# Editing a nanobody against a Campylobacter bS18 acetyltransferase

The target was the [ribosomal protein bS18]-alanine N-acetyltransferase of Campylobacter: MLNLQQANLSDISELCELENSVFDEFNFPLSKANFRYHIQKNYLIKAVYDEQIWGYILVLIKFKVPRIYSLAVSNKARGKGVGKALIQKVCDDFVRLRLEVRADNQNAISLYEKFGFKTQKIIKNYYPDSCDALEMTKAQDAF

The starting binder was a nanobody of 113 residues: DVQLVESGGGLVQPGGSLRLSCAASESIFRLSVMAWYRQGPGEQRELVAVIYITGTPQYADSVKGRFTISRDNAKNMVYLLMSNLRPEDTAVYYCNRLNGTPWGQGTQVTVSS

The predicted pose of the binder on its target:
């Protein structure tokens, strides 16, 4: 069964292995030092299945509107709803959210739209390979 | 293992004020949306106030303008300041993570003349 848990410092090496397996240089992959900082100072949830980390989501909470900064799902976990579960958890925990996503990542855009995120603007040439980013936002009410 | 302890309830006259406190274990409190619920006589437990990780509050319509939820992340505490209390606010008040289990014992608030 998939279990969503707060990440801890003992997870850093496994998180980095996942990070490097999913992201190339054009996606700003996180370092061990970055994971250490974010585990301690931000919101980082791991998705665990069979005692292995199959994904994580990182939200930067020091901004006026919290920012989904990174979402990674292991290739072995594709089609098993891990990304959806991580996004749902974050949507449950924050009243407002924003993110940037590559304009050429139609699967991620479609997934965020299903959760009620809406494109607010396009940021030209945002990524190192000159791909545009979409800035998307969502707000919700607990009542 | 005691993870949620509510306190600060009591008997108060209509129009009065009370401040409820909730001491939570770090495992419950850290990175959690915290909430106050209440359960009146013969009623289902209902959500009263929510405080998000960032400190943003939200309230049920029945308590807006009268109740204030707050949190102290350094002490793992959640508070509910209740003012202008009415007899219909009489209930056992519980704190928890939003949609969390298990429950503490709660704290009784009775508003009666």
């Amino acid at each position: 069964m998939l279990n969503l848990q707060q990440a801890n410092l003992s997870d850093i090496s496994e998180l980095c292995e996942l990070e490097n397996s999913v992201f190339d240089e054009f996606n700003f992959p996180l370092s061990k030092a970055n994971f250490r900082y974010h585990i301690q100072k931000n919101y980082l949830i791991k998705a665990v299945y069979d005692e292995q980390i199959w994904g994580y989501i990182l939200v930067l909470i020091k901004f006026k509107v919290p920012r989904i900064y990174s979402l990674a799902v292991s290739n072995k976990a594709r089609g098993k709803g891990v990304g959806k579960a991580l996004i749902q958890k974050v949507c449950d925990d924050f009243v407002r959210l924003r993110l940037e996503v590559r304009a050429d990542n139609q699967n991620a855009i479609s997934l965020y739209e299903k959760f009620g995120f809406k494109t607010q603007k396009i940021i030209k040439n945002y990524y190192p390979d000159s791909c545009d980013a979409l800035e998307m936002t969502k707000a919700q009410d607990a009542f | 293992d005691v993870q949620l302890v509510e306190s600060g309830g009591g008997l108060v006259q209509p129009g009065g004020s009370l401040r409820l406190s909730c001491a939570a274990s770090e495992s419950i409190f850290r990175l959690s949306v915290m909430a106050w619920y209440r359960q009146g006589p013969g009623e289902q437990r209902e959500l009263v106030a929510v405080i998000y990780i960032t400190g943003t509050p939200q309230y049920a319509d029945s308590v807006k303008g009268r109740f204030t939820i707050s949190r102290d992340n350094a002490k793992n505490m959640v508070y509910l300041l209740m003012s202008n209390l009415r007899p219909e606010d009489t209930a056992v008040y519980y704190c928890n993570r939003l949609n969390g289990t298990p429950w503490g014992q709660g704290t009784q608030v009775t508003v009666s003349s």

All structures and outcomes here are computed predictions, unverified by measurement. Residues are numbered sequentially along each chain, not by an antibody scheme.

## The site

In the starting model, the binder's CDR1 loop met two strand residues of the target, Gln6 and Tyr43. CDR2 covered target Asp93, at the end of a helix, and the loop residues Phe94 and Val95. Part of CDR2 and the framework held the target's tail, Gln140 to Phe143.

## Leu31Ile + Ile53Gly + Tyr59Leu

Predicted affinity for the Leu31Ile + Ile53Gly + Tyr59Leu mutant fell below that of the starting design, which was retained. Binder Leu31 and Ile53 had both rested against target Tyr43, while binder Tyr59 only grazed the tail. The mutant could not be placed reliably, but glycine at 53 plausibly removed useful packing.

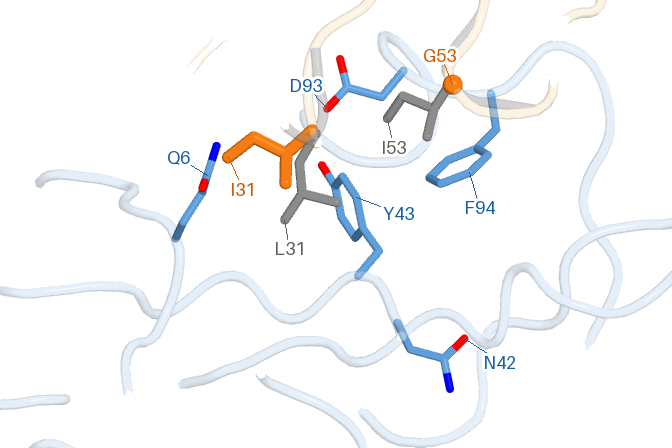
Leu31Ile + Ile53Gly laid onto the earlier pose near target Gln6, Tyr43 and Asp93, with old side chains gray, new ones orange and target residues blue. Dashes in these pictures mark polar contacts in a single prediction; some don't hold up in repeat predictions, and the text doesn't count them.

## Arg30Phe + Tyr52Met

Carrying Arg30Phe + Tyr52Met, the binder was predicted to attach far less firmly. Binder Arg30 had hydrogen-bonded to target Gln6, and binder Tyr52 had lain across target Asp93, Phe94 and Val95. No dependable pose emerged, and either loss could have been responsible.

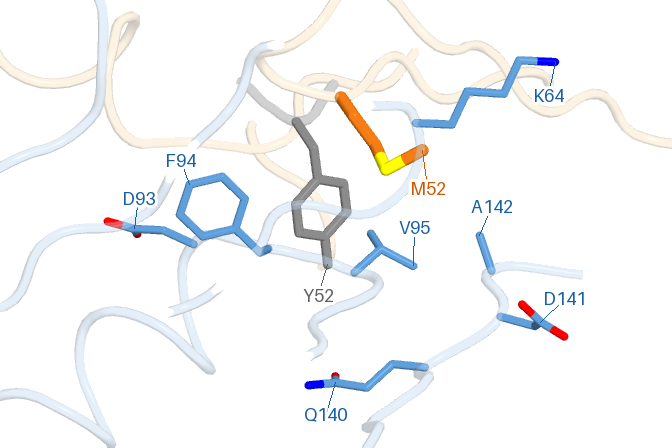
Tyr52Met beside target Asp93, Phe94 and Val95.

## Ile28Thr + Ser32Ile + Thr54Val

The Ile28Thr + Ser32Ile + Thr54Val mutant gained predicted affinity and became the best design so far. Binder positions 28 and 32 had lacked steady contacts; now Thr28 hydrogen-bonded to target Gln6 and Ile32 brushed it. Binder Val54 kept target Phe94 and added Pro66, a nonpolar patch that probably suited a methyl group better than a hydroxyl.

Binder Arg30 also left target Gln6 to bond with the backbone of target Gln40 and Asn42, while binder Thr56 lost target Val95. No single edit could be credited.

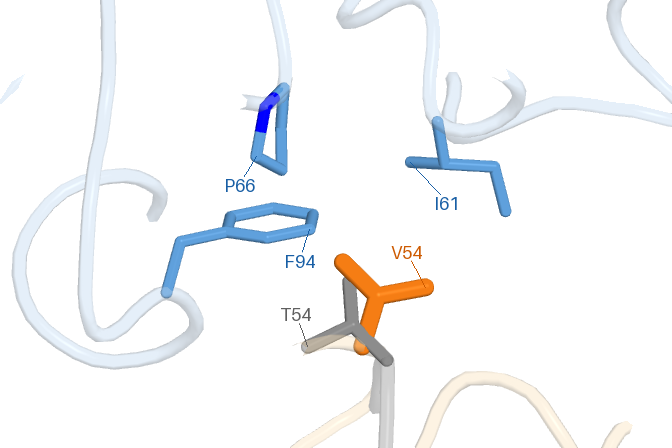
Thr54Val beside target Ile61, Pro66 and Phe94.

## Thr28Tyr + Gln58Thr

Following Thr28Tyr + Gln58Thr, modelled binding was reduced. Binder Tyr28 still touched target Gln6 but lost the hydrogen bond. Binder Gln58 had bonded to the backbone of target Gln140 and Ala142; threonine, probably too short, kept only the packing against target Asp141 and Phe143. Neighbouring contacts shifted, including a new bond from binder Tyr52 to the target Ala142 backbone, without making up the loss.

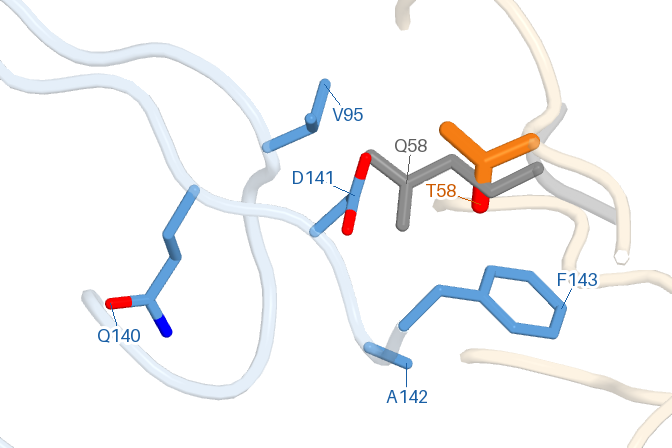
Gln58Thr beside target Gln140 to Phe143.

## Thr28Gly + Leu98Phe

Computed binding after Thr28Gly + Leu98Phe was far better than that of the best design so far, and both edits were carried forward. Binder Gly28 bonded to target Gln6 through its backbone, needing no side chain. In CDR3, Leu98 had only skimmed target Asp92, whereas Phe98 settled against target Ala142. Binder Val50 lost its contact with target Phe143. Glycine's flexibility, the ring's reach or both may have helped.

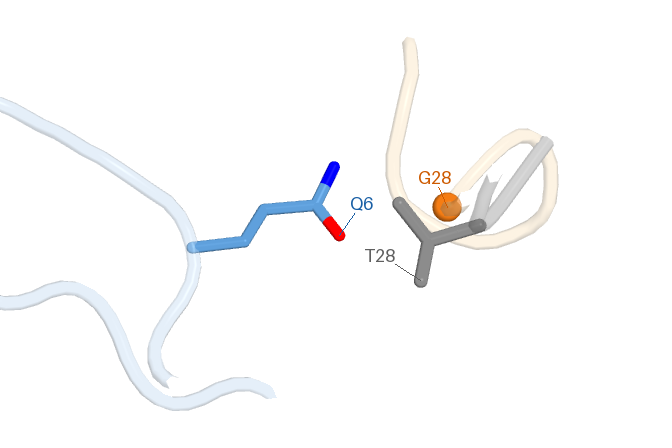
Thr28Gly beside target Gln6.

## Tyr52Lys + Gln58Lys

Tyr52Lys + Gln58Lys appeared highly detrimental to predicted binding. The mutant had no trustworthy pose. Flexible, charged lysines presumably replaced neither the ring lying over target Asp93 to Val95 nor the amide bonded to the target's tail.

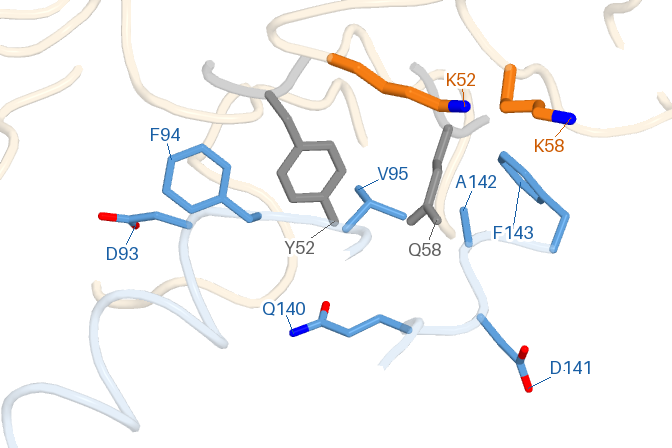
Tyr52Lys + Gln58Lys beside target Asp93 to Val95 and Gln140 to Phe143.

## Gly28Ser + Ile32Arg + Tyr52Ile

Predicted affinity for the Gly28Ser + Ile32Arg + Tyr52Ile mutant dropped sharply. The edits altered two binder residues next to target Gln6 and removed the ring from target Asp93 to Val95. The new pose was too uncertain to show what mattered most.

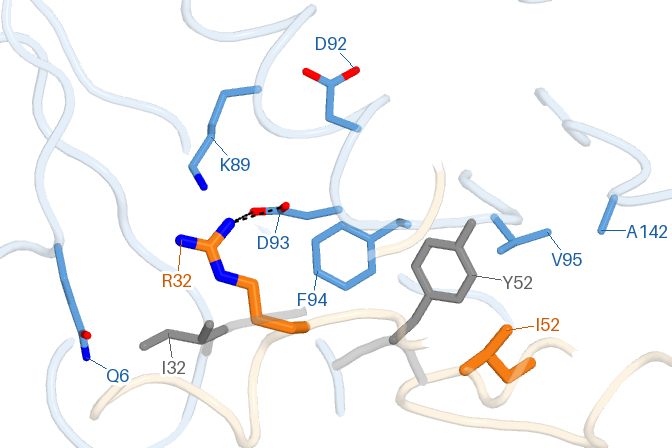
Ile32Arg + Tyr52Ile near target Gln6, Asp93, Phe94 and Val95.

## Gly28Ser + Tyr59Phe + Phe98Pro

With Gly28Ser + Tyr59Phe + Phe98Pro, the binder was expected to hold much less firmly. Binder Ser28 still bonded to target Gln6, and Phe59, like the tyrosine, hardly met target Phe143. Binder Pro98 lost the contact with target Ala142, although binder Val50 regained target Phe143. The missing ring or proline's constraint on CDR3 may have contributed.

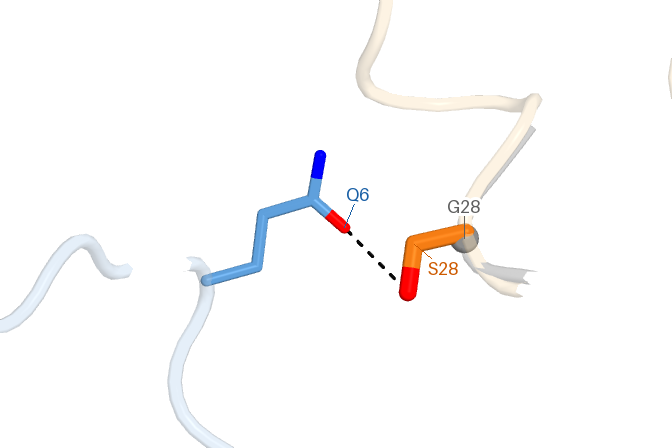
Gly28Ser beside target Gln6.

## Tyr52Asn

The Tyr52Asn mutant lost a great deal of predicted affinity. It could not be positioned with confidence, but this lone edit isolated binder position 52. A small polar amide was probably unable to cover target Asp93, Phe94 and Val95 as the ring had.

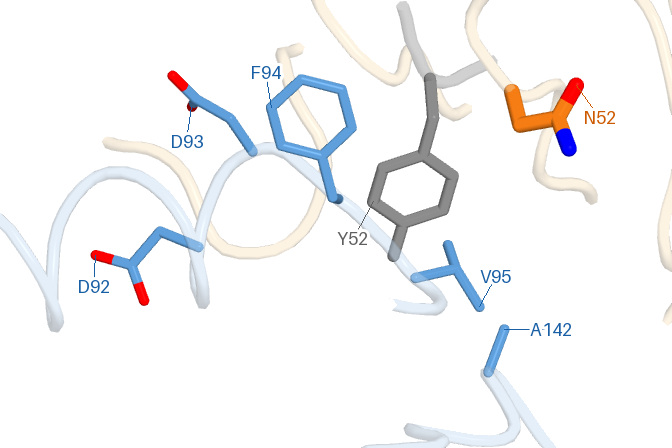
Tyr52Asn beside target Asp93, Phe94 and Val95.

## Gly28Tyr + Ile32Lys

Following Gly28Tyr + Ile32Lys, computed binding was greatly reduced. Binder Tyr28 leaned on target Gln6 without glycine's backbone hydrogen bond, while binder Lys32 touched it as lightly as isoleucine had. The lost bond was a plausible cause, though the added charge could not be excluded.

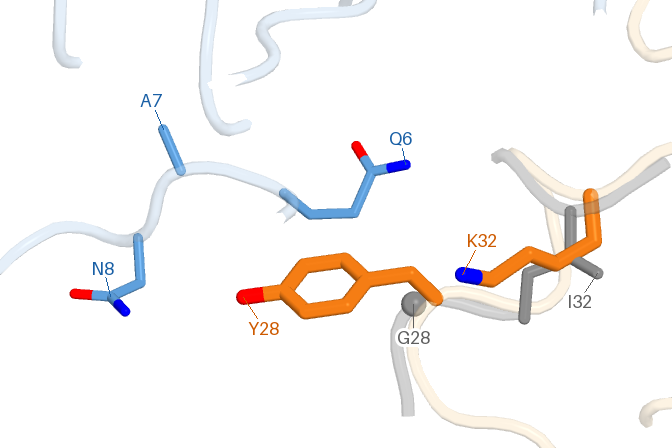
Gly28Tyr + Ile32Lys near target Gln6, Ala7 and Asn8.

## Tyr52Gln

Modelled binding after Tyr52Gln was far worse than that of the best design so far. Glutamine kept target Val95 but lost Asp93 and Phe94, and binder Gln58 lost its bond to the target Gln140 backbone. This suggested that the ring both supplied packing and steadied the neighbouring grip on the tail.

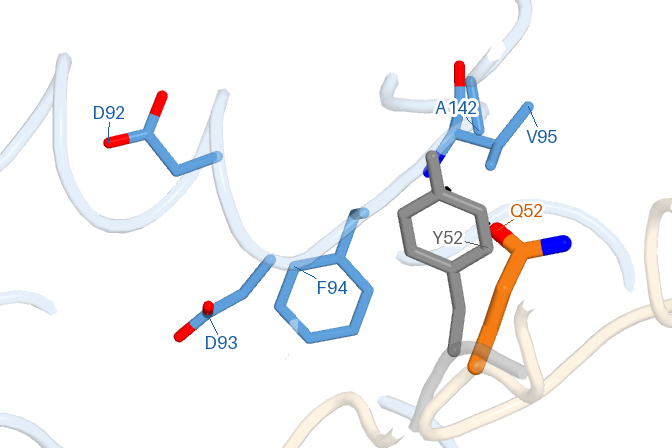
Tyr52Gln beside target Asp93, Phe94 and Val95.

## Val54Ser + Phe98Leu

Val54Ser + Phe98Leu appeared very harmful to predicted binding. Binder Val54 had by now nestled against target Ile61, Pro66 and Phe94; serine merely grazed Pro66. Binder Leu98 gave up target Ala142. Two nonpolar contacts thus weakened together, apparently outweighing the return of binder Val50 to target Phe143 and of binder Thr56 to target Val95.

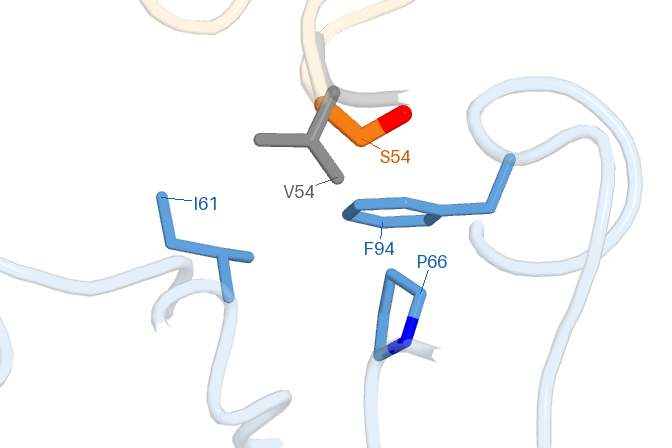
Val54Ser beside target Ile61, Pro66 and Phe94.

## Tyr52Val + Ile53His

Predicted affinity for the Tyr52Val + Ile53His mutant went down steeply. Together, the original residues had covered target Tyr43 and Asp93 to Val95. No reliable pose was found, but a smaller residue beside a more polar one probably fitted this surface poorly.

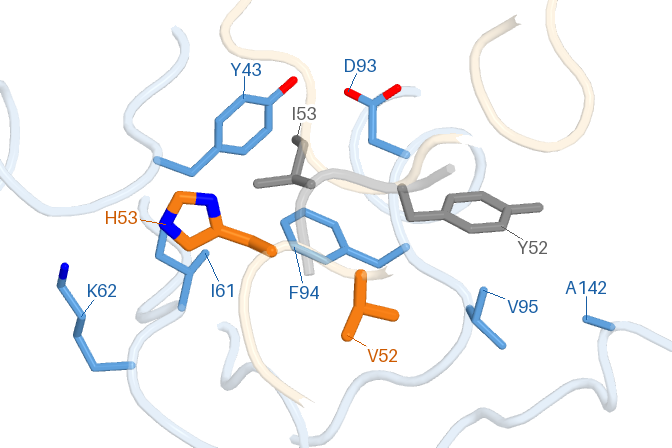
Tyr52Val + Ile53His near target Tyr43, Asp93, Phe94 and Val95.

## Ile53Pro + Gln58Val

Carrying Ile53Pro + Gln58Val, the binder was predicted to attach far more weakly. Its placement was uncertain. Proline may have distorted the loop where binder Ile53 had met target Tyr43, Asp93 and Phe94, and valine's side chain could not form glutamine's hydrogen bonds to the tail.

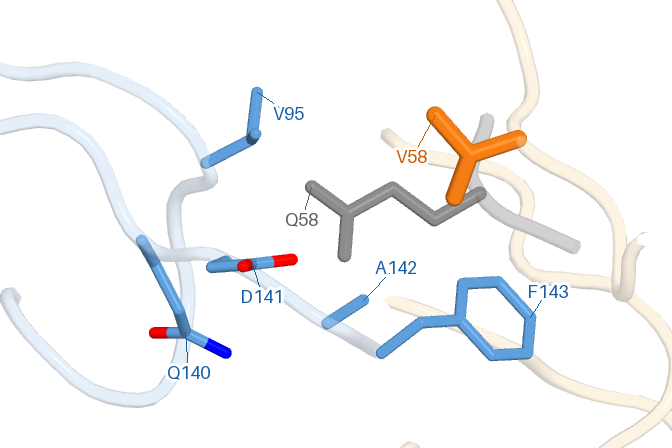
Gln58Val beside target Gln140 to Phe143.

## Arg30Asn + Gln58His + Phe98Tyr

The Arg30Asn + Gln58His + Phe98Tyr mutant suffered a large loss of computed affinity. Binder Arg30 had bonded to the backbone of target Ile39, Gln40 and Asn42 and lain against Lys41; the shorter asparagine made no lasting contact. Binder His58 stayed on the tail, bonding to target Asp141 and the Ala142 backbone but no longer to Gln140. Binder Tyr98 only brushed target Asp92 and Ala142. Any of these changes could have contributed.

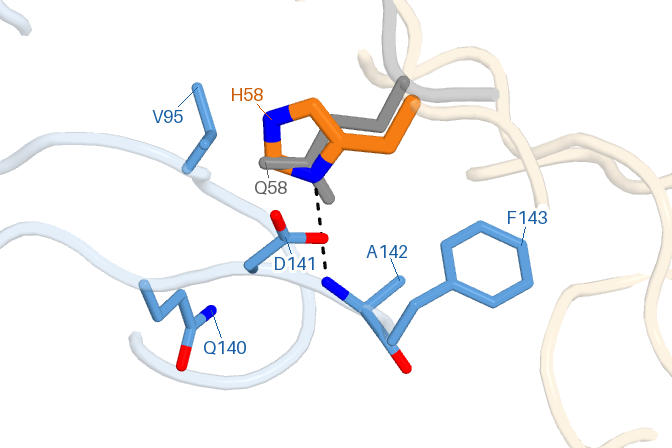
Gln58His beside target Val95 and Gln140 to Phe143.

## Leu31Tyr

Following Leu31Tyr, predicted binding was much reduced. Tyrosine kept leucine's contacts with target Gln6 and Tyr43, reached target Ile45 and bonded to the target Leu44 backbone. However, binder Gly28 lost its bond to target Gln6, and binder Arg30 its bond to target Gln40. The bulkier residue probably won its new contacts by displacing its neighbours.

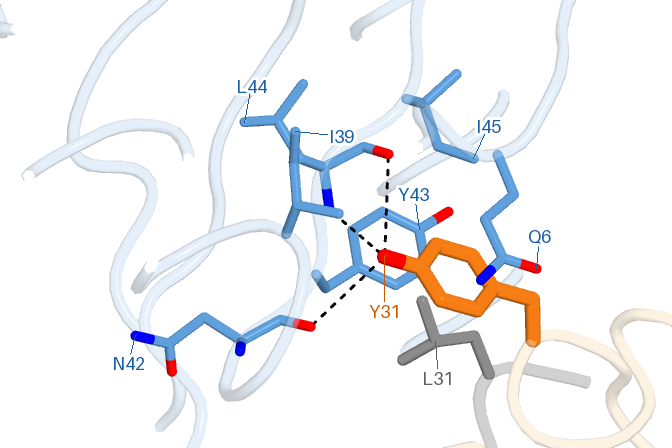
Leu31Tyr beside target Gln6, Tyr43, Leu44 and Ile45.

## Arg30Ser + Gln58Lys

Expected binding after Arg30Ser + Gln58Lys was far poorer than that of the best design so far. Both replaced residues had hydrogen-bonded to the target's backbone, in separate parts of the site. Losing those anchors was a likely cause, though there was no credible pose to confirm it.

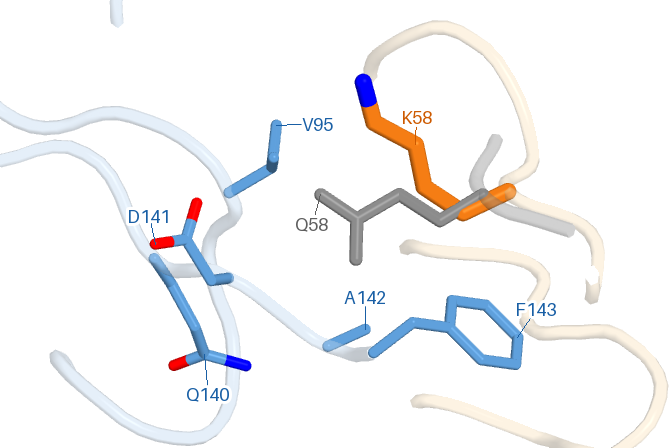
Gln58Lys beside target Gln140 to Phe143.

## Tyr52Trp

Tyr52Trp appeared beneficial to predicted binding and was kept. Tryptophan preserved tyrosine's contacts with target Asp93, Phe94 and Val95 and added Gln140 and Ala142. Its larger ring system seemed to bridge that patch and the tail.

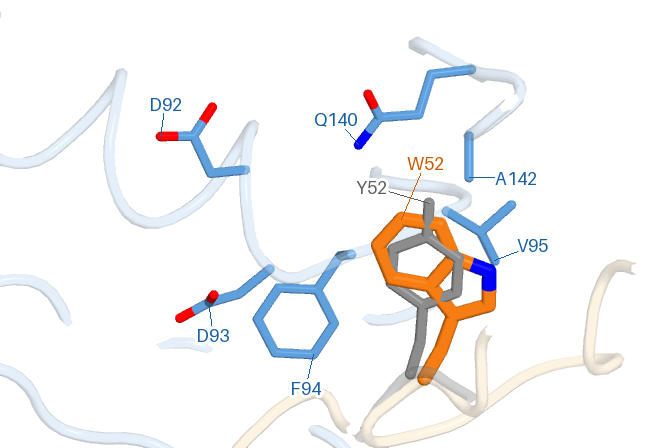
Tyr52Trp beside target Asp93 to Val95, Gln140 and Ala142.

## The final design

The best design overall had this sequence: DVQLVESGGGLVQPGGSLRLSCAASESGFRLIVMAWYRQGPGEQRELVAVIWIVGTPQYADSVKGRFTISRDNAKNMVYLLMSNLRPEDTAVYYCNRFNGTPWGQGTQVTVSS

It carried Ile28Gly + Ser32Ile + Tyr52Trp + Thr54Val + Leu98Phe. Its interface was modelled with confidence, and it was predicted to bind far better than the start.

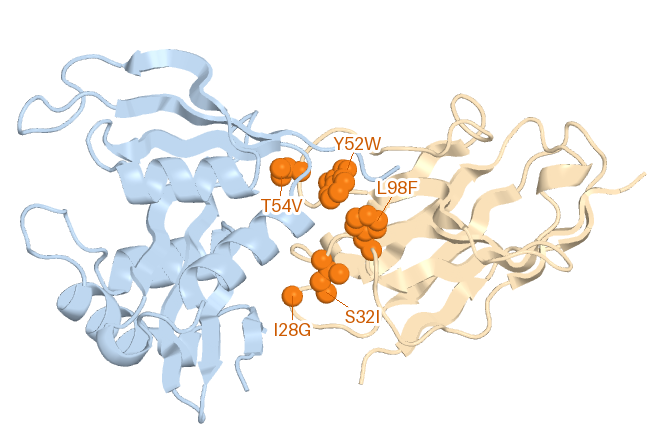
The final complex, with the target pale blue, the binder pale orange and side chains that differ from the start as orange spheres.

## What this target wants from a binder

The predictions favored a large aromatic residue at binder position 52, over target Asp93 to Val95, with tryptophan ahead of tyrosine. Beside it they favored nonpolar Ile53 and Val54, covering target Tyr43, Pro66 and Phe94. The target's tail was best held by binder Gln58 bonding to its backbone and Phe98 resting on target Ala142, supported by the unedited binder residues Leu47, Val50 and Ala60.

In CDR1, they favored Gly28 with its backbone bond to target Gln6, the long Arg30 reaching the backbone around target Gln40, and the moderately sized Leu31 against target Tyr43. Only positions 31 and 52 were tested alone, so the other preferences are less certain.

The predictions disfavored nonaromatic residues at binder position 52, tyrosine at 28 or 31, and combinations that replaced Arg30, Ile53, Gln58 or Phe98. They favored extra bulk where it extended the packing and left neighbouring hydrogen bonds intact.